Mutating a nanobody against a DUF1937 family protein

The target is a DUF1937 family protein from Paracoccaceae, possibly a single domain of it, with the sequence: PERVAKHAAGLVYVSAPYLEKVQIRGAWRFERSVGCSTEASRERLRLAACGVTTVCPAVDMAEMAHARAALHREDEAPDPLDAAYWRAWSNPLLSAARLIAVPAIPGWDSCALVWRDLRFALTYNLPVHVYGGLE

The starting nanobody, numbered sequentially rather than by an antibody scheme, is: QVQLQESGGGLVQPGGSLRLSCAASGFTLRNGMNRWYRQAPGEEREFVAFILGNYGSTNYADSVKGRFTISRDNGKNTLYLQMNSLKPEDTAVYFCVASFSPTTRSWGQGTQVTVSS

Predicted starting complex, target first:
Amino acid sequence: PERVAKHAAGLVYVSAPYLEKVQIRGAWRFERSVGCSTEASRERLRLAACGVTTVCPAVDMAEMAHARAALHREDEAPDPLDAAYWRAWSNPLLSAARLIAVPAIPGWDSCALVWRDLRFALTYNLPVHVYGGLE
Amino acid sequence: QVQLQESGGGLVQPGGSLRLSCAASGFTLRNGMNRWYRQAPGEEREFVAFILGNYGSTNYADSVKGRFTISRDNGKNTLYLQMNSLKPEDTAVYFCVASFSPTTRSWGQGTQVTVSS
């Protein structure tokens, strides 16, 4: 987290895994979504402790999916597993980012949305830092 | 054809140093994530270090922090691992890996590093 704080000069976008971690055989699972959001939030807290303000689409997506489930509106858009929807929804946040921080949560480098964010950073020469545990 | 070729391994005494190289052909290293892994006899492959992006975002396994340094020469399209203060437990075959997606990885054939007195 300290390395991210050293290089932070604007909006820090936290790229954390979600879609692959919150499903069993294509079915979205509430309990996995809560666990995933908690993992991401814990890593965001480590950044906050170093004075870094972040946005994290995985946490926002989880909270919207939880609200959808709690209100019994499962047949309404967006589907929690709709990757194309979440890519489009998060684009404004990604476009505003000055640094992409990737917490090393298990599975981080096997996640399609994380790789979308990494490709954006590589394409536009945006600083990207992996922090936390190693994997 | 995509290829990674490691070199620079060998026999070294404890406390010594080696620099491993990994030359890439058929693709550009900086367009992906570049890693070193190692595998000791009878063990599973173990993460060593990775480098990502042009700003030198690097990460290391706890067992090698402070002793090993990963770097990349974009002009030569070559990944390096500088290994200092080598210990017998660093003995392994070292592999260069380039990743471009969640599922796409290209592996080198490996180079042997042996640390023994």
């Amino acid at each position: 987290p300290e390395r991210v704080a050293k290089h932070a000069a604007g909006l820090v976008y936290v790229s954390a895994p979600y879609l692959e971690k919150v499903q069993i055989r294509g079915a979205w699972r509430f309990e996995r979504s809560v666990g995933c959001s908690t993992e991401a939030s814990r890593e965001r807290l480590r950044l906050a402790a170093c004075g870094v303000t972040t946005v994290c689409p995985a946490v926002d997506m989880a909270e919207m999916a939880h609200a959808r489930a709690a209100l019994h509106r499962e047949d309404e858009a967006p589907d929690p597993l709709d990757a194309a929807y979440w890519r489009a929804w998060s684009n404004p946040l990604l476009s505003a980012a000055r640094l992409i921080a990737v917490p090393a949560i298990p599975g981080w480098d096997s996640c399609a949305l994380v790789w979308r964010d990494l490709r954006f950073a590589l394409t536009y020469n945006l600083p990207v830092h992996v922090y936390g545990g190693l994997e | 054809q995509v290829q990674l070729q490691e070199s620079g391994g060998g026999l070294v005494q404890p406390g010594g140093s080696l620099r491993l190289s990994c030359a890439a052909s058929g693709f550009t290293l900086r367009n992906g994530m570049n890693r070193w892994y190692r595998q000791a006899p009878g063990e599973e492959r173990e993460f060593v270090a990775f480098i990502l992006g042009n700003y030198g975002s690097t990460n290391y396994a706890d067992s090698v922090k402070g002793r090993f340094t990963i770097s990349r020469d974009n002009g030569k399209n070559t990944l390096y691992l500088q290994m200092n203060s080598l210990k017998p437990e660093d003995t392994a075959v070292y592999f260069c890996v380039a990743s471009f997606s969640p599922t796409t990885r290209s592996w080198g054939q490996g180079t042997q590093v042996t640390v023994s007195s």

All structures and changes in binding described here are computer predictions, and none has been measured at the bench.

The first design carries R105D in the nanobody's third binding loop, CDR3, where R105 forms a salt bridge with the target's D109. It scores below the starting sequence, which remains the incumbent, or best design so far. The mutant cannot be placed on the target with confidence. Reversing the charge probably turns an attraction into a repulsion between two carboxylates.

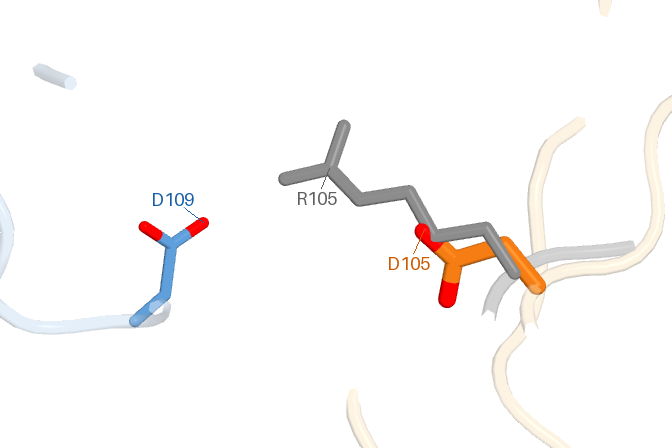
R105D near the target's D109, with the variant laid onto the incumbent's pose; in the close-ups, the old side chain is gray, the new one orange and target residues blue. Each close-up shows one of several predicted models, with close polar atoms joined by dashes; the text goes by what most predictions agree on, which may be fewer bonds.

F100E changes another CDR3 residue, a phenylalanine whose backbone forms a hydrogen bond with the target's R119. This design also scores below the incumbent, and its binding geometry is uncertain. A glutamate might seem a natural partner for arginine, but the existing bond uses the main chain and needs no charge. The ring may instead help to hold the loop in shape.

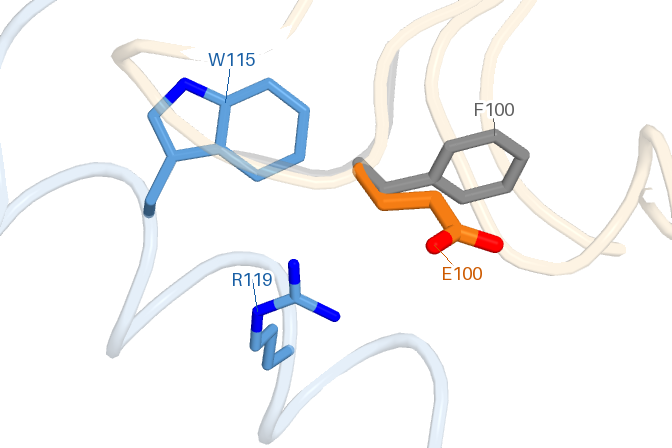
F100E with the target's W115 and R119.

The next design pairs L52Y in CDR2 with S99N in CDR3. The nanobody's L52 packs against L122 and V128 of the target, while S99 lies against the target's W115. Together the mutations score below the incumbent, and no reliable complex emerges. Both enlarge a side chain that already touches the target, so crowding is plausible, though either could be responsible.

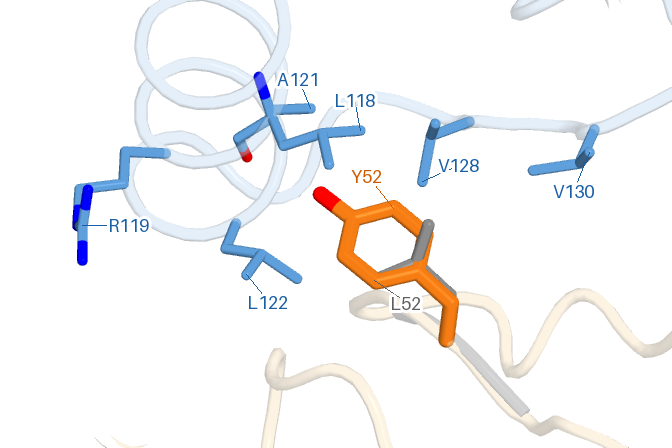
L52Y, laid onto the incumbent's pose, among target residues L118, R119, A121, L122, V128 and V130.

F100I returns to the residue whose backbone bonds to the target's R119, this time keeping it hydrophobic. The design scores below the incumbent and has no well-defined position on the target. Hydrophobicity alone is evidently not enough. Isoleucine, like glutamate, lacks the flat ring, and its branch close to the main chain may also alter the loop's conformation.

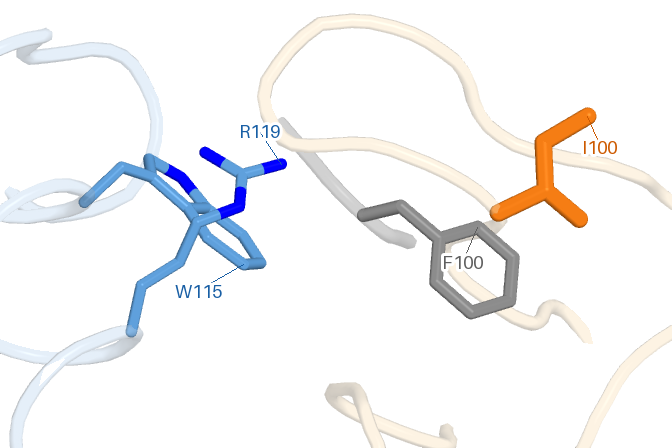
F100I, laid onto the incumbent's pose, beside the target's W115 and R119.

In P102L, leucine replaces a CDR3 proline that nestles against the target's S110, C111 and W115. The result scores below the incumbent, with the docking left unresolved. Proline restricts the backbone and presents a compact nonpolar ring, and a longer, more flexible leucine probably reproduces neither property.

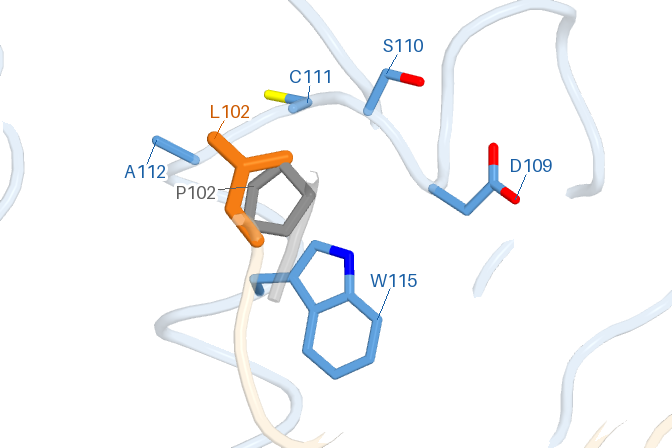
P102L with target residues D109, S110, C111, A112 and W115.

L52A and F100Y are then made together. One shortens the leucine that touches the target's L122 and V128, and the other adds a hydroxyl to the residue whose backbone bonds to the target's R119. The pair scores below the incumbent, again without a trustworthy arrangement of the two proteins. Alanine could leave a cavity, or the hydroxyl could be poorly accommodated. The design cannot tell these explanations apart.

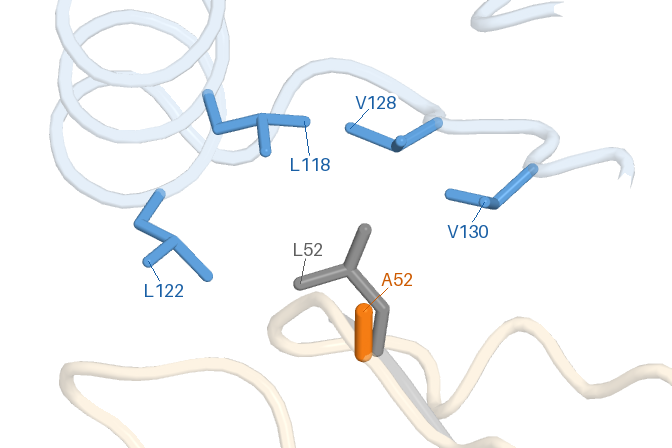
L52A with the target's L118, L122, V128 and V130.

Another design combines N31L in CDR1 with F50L in CDR2. N31 only grazes the target's L122, whereas F50 packs against the target's W108 and V130. This one scores far above the starting sequence and becomes the incumbent, so both mutations are carried forward. The backbone of L31 now forms a hydrogen bond with the target's R119, and L50 keeps the contact with W108 but not with V130. Elsewhere, the nanobody's framework residue F47 reaches the target's E135, and its S57 both packs against and hydrogen-bonds to the target's H129.

Gains so far from the mutated sites suggest that the nanobody settles a little differently. A smaller residue at 50 might allow this, and leucine at 31 might suit the nonpolar surface near the target's L122, but neither mutation can be credited alone.

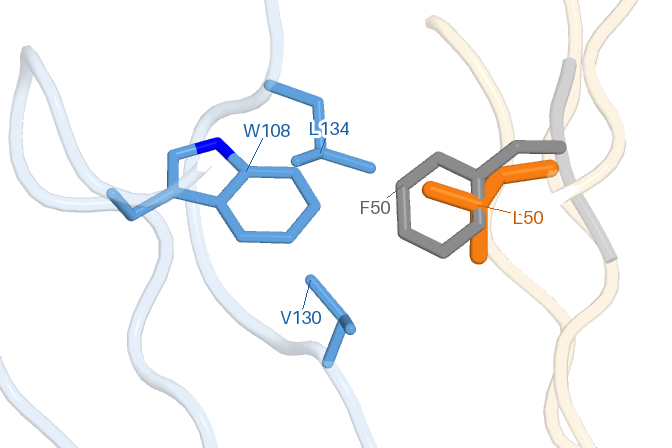
F50L with the target's W108, V130 and L134.

On this new background, S101M lengthens a CDR3 serine that makes only glancing contact with the target's D109 and W115. The design scores far below the incumbent, and the prediction offers no dependable binding mode. Light contact need not mean spare room: a small residue may be what lets this loop approach the target.

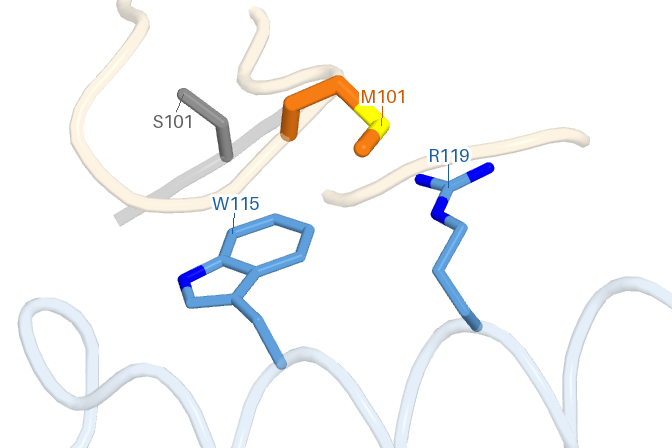
S101M, laid onto the incumbent's pose, near the target's W115 and R119.

S57Q and S99L replace two more serines. In CDR2, S57 hydrogen-bonds to the backbone of the target's V128 and also bonds to and packs against H129. In CDR3, S99 touches the target's W115. The double mutant scores far below the incumbent and cannot be docked convincingly. Glutamine may be too long to make the close bond to the target's strand, and leucine may crowd the tryptophan. Both designs that enlarge position 99 have lost ground, but each contains a second mutation.

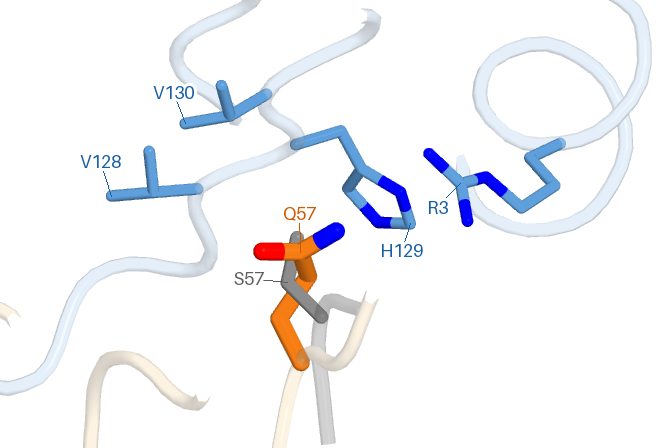
S57Q with target residues R3, V128, H129 and V130.

G32R and S101D introduce charges at two lightly engaged positions. The CDR1 glycine brushes the target's R119 and L122, and S101 brushes its D109 and W115. With both mutations, the design scores far below the incumbent, and its placement is unclear. Each new charge would lie near a like charge on the target, arginine by R119 and aspartate by D109. Repulsion is therefore a reasonable guess, as is the added bulk, which would also fit the result with methionine at 101.

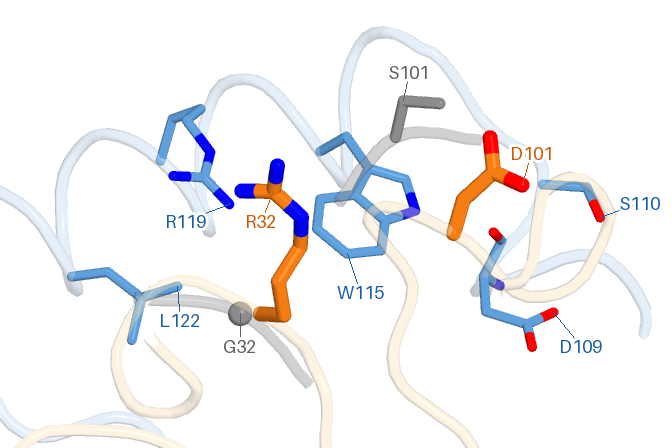
S101D and G32R, laid onto the incumbent's pose, with the target's D109, S110, W115, R119 and L122.

Y55T alters a CDR2 tyrosine that lies across the target's loop residues N125, L126 and P127 and forms hydrogen bonds with N125, including its backbone. Threonine here scores far below the incumbent, leaving no credible model of the complex. It retains a hydroxyl, but probably has neither the reach to make those bonds nor the surface to cover the loop.

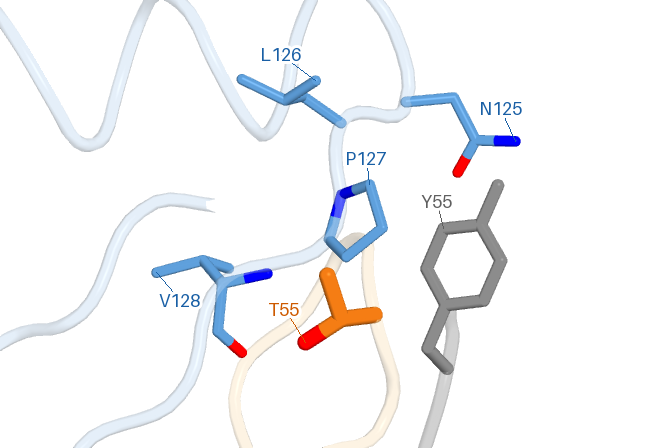
Y55T, laid onto the incumbent's pose, beside the target's N125, L126, P127 and V128.

L52I moves a single branch in the CDR2 side chain that contacts the target's L122 and V128. The design scores above the incumbent and takes its place. I52 keeps both contacts and adds the target's V130, although the nanobody's F47 loses E135 and its S57 loses H129. Isoleucine may fit this nonpolar patch more closely in the present background, while preserving the volume that the tyrosine and alanine mutations changed. The improvement also suggests that the lost contacts are not essential.

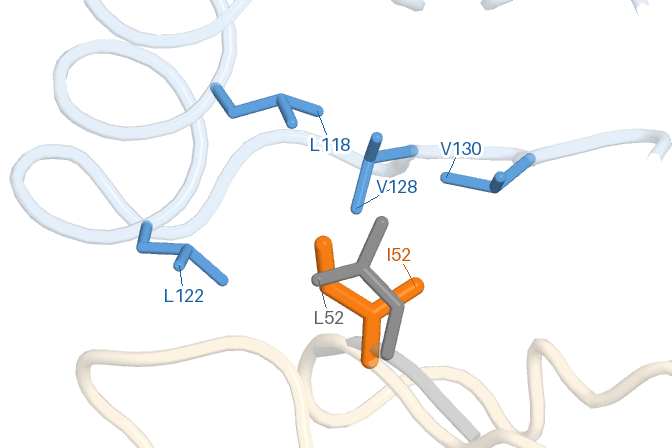
L52I among the target's L118, L122, V128 and V130.

P102S revisits the CDR3 proline, which in the current incumbent touches the target's S110, C111, A112 and W115. It scores far below the incumbent, and the nanobody's position can no longer be predicted with assurance. Since a small polar residue and a larger nonpolar one both fall short here, proline's particular shape and rigidity probably matter more than size alone.

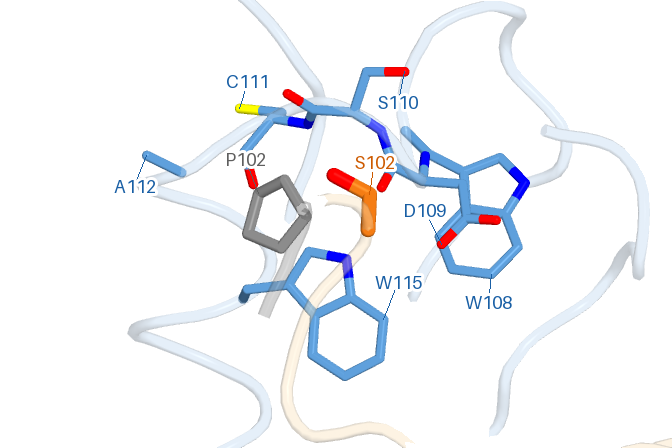
P102S, laid onto the incumbent's pose, with target residues W108, D109, S110, C111, A112 and W115.

M33I changes a CDR1 methionine that now packs against the target's W108, W115 and V130. Scoring above the incumbent, this design replaces it. I33 stays against both tryptophans but gives up V130, as does the nanobody's L50, which had regained that contact. Meanwhile L31 packs on the target's L122, S57 touches H129 again, and the backbone of S101 gains a hydrogen bond to the target's W115. A shorter, stiffer hydrophobic residue may let the surrounding loops sit closer to the target's helix.

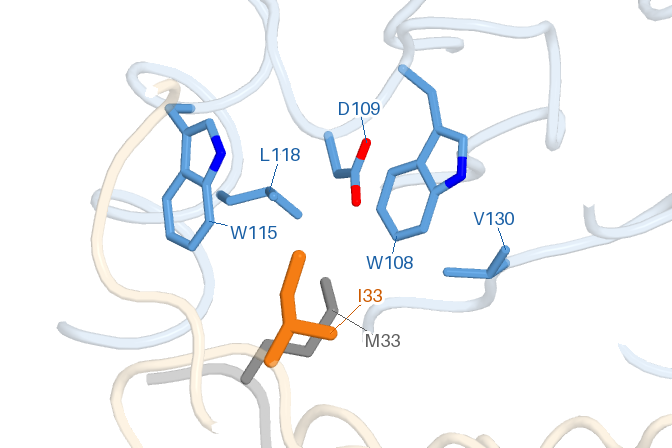
M33I with the target's W108, D109, W115, L118 and V130.

Y55I puts a purely hydrophobic residue in place of the tyrosine that bonds to the target's N125 and covers N125, L126 and P127. The design scores far below the incumbent. I55 makes only faint contact with those three residues, and the hydrogen bonds are gone. Taken with the threonine mutation, this suggests that the site needs tyrosine's combination of a broad ring and a distant hydroxyl.

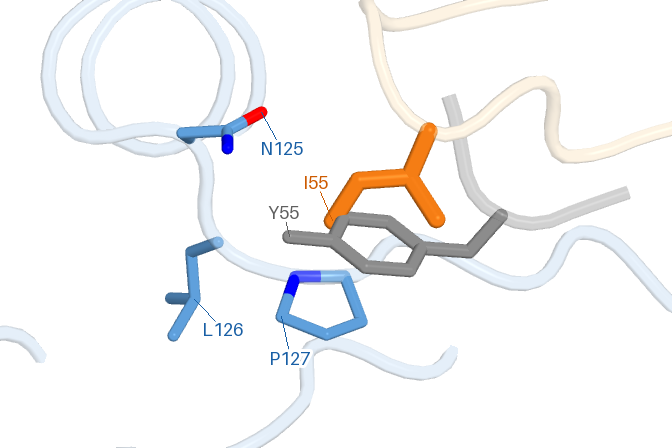
Y55I beside the target's N125, L126 and P127.

S57Y enlarges the CDR2 serine, which at this stage hydrogen-bonds to the backbone of the target's V128 and V130 and touches H129. It scores far below the incumbent. The tyrosine packs against the target's H7, P127, V128 and H129, but the bonds to the backbone disappear. The nanobody's L31 also loses the target's L122, and its L50 loses W108. The ring probably props the two proteins apart, so that new local packing comes at the cost of the wider fit.

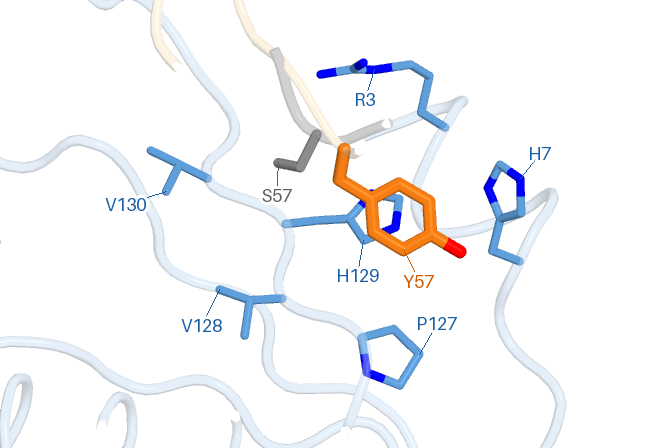
S57Y with target residues R3, H7, P127, V128, H129 and V130.

I52L restores leucine at a position where isoleucine now contacts the target's L118 and V128. The design scores about level with the incumbent, which is retained. L52 touches the target's L122 and V128, trading one leucine of the helix for another. Isoleucine's earlier advantage may have depended on having methionine at 33 in the nanobody, although the contacts do not establish why.

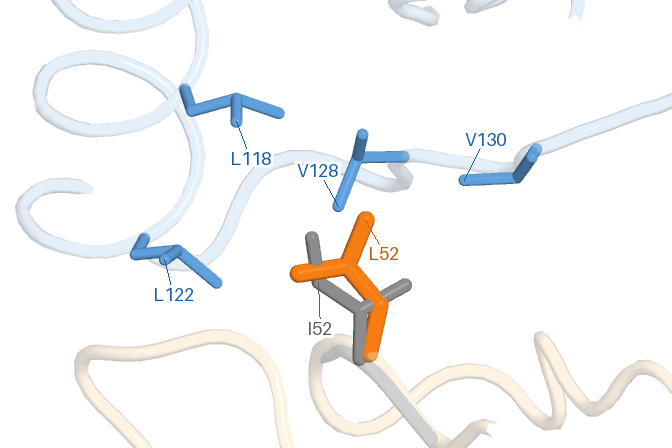
I52L among the target's L118, L122, V128 and V130.

The best design overall carries N31L, M33I, F50L and L52I. It scores far above the starting nanobody, and its interface is predicted with confidence. Its sequence is: QVQLQESGGGLVQPGGSLRLSCAASGFTLRLGINRWYRQAPGEEREFVALIIGNYGSTNYADSVKGRFTISRDNGKNTLYLQMNSLKPEDTAVYFCVASFSPTTRSWGQGTQVTVSS

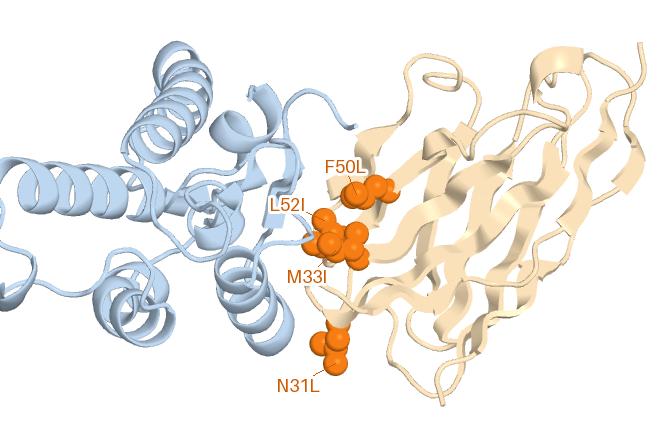
The final complex, with the target in pale blue, the nanobody in pale orange and the side chains that differ from the start as orange spheres.

Against this target, the predictions favor medium-sized aliphatic side chains on the nonpolar surface formed by its W108, W115, L118, L122 and V128. The nanobody supplies isoleucine at 33, either isoleucine or leucine at 52, and leucines at 31 and 50, which were tested only as a pair. Beside this surface, the predictions favor tyrosine at 55 over the target's N125 to P127 loop, and serine at 57 to bond with the backbone of the target's strand, as the nanobody's N59 also does. In CDR3 they favor keeping phenylalanine at 100, proline at 102 and small residues at 101 and probably 99, with arginine at 105 joining the nanobody's R35 in pairing with the target's D109.

The changes to avoid are acidic residues near the target's D109, extra bulk at the closely fitted serines, and loss of the rings at nanobody positions 55, 100 and 102. Predicted binding improves through modest changes in hydrophobic shape that preserve the hydrogen bonds to the target's backbone and the salt bridges to D109.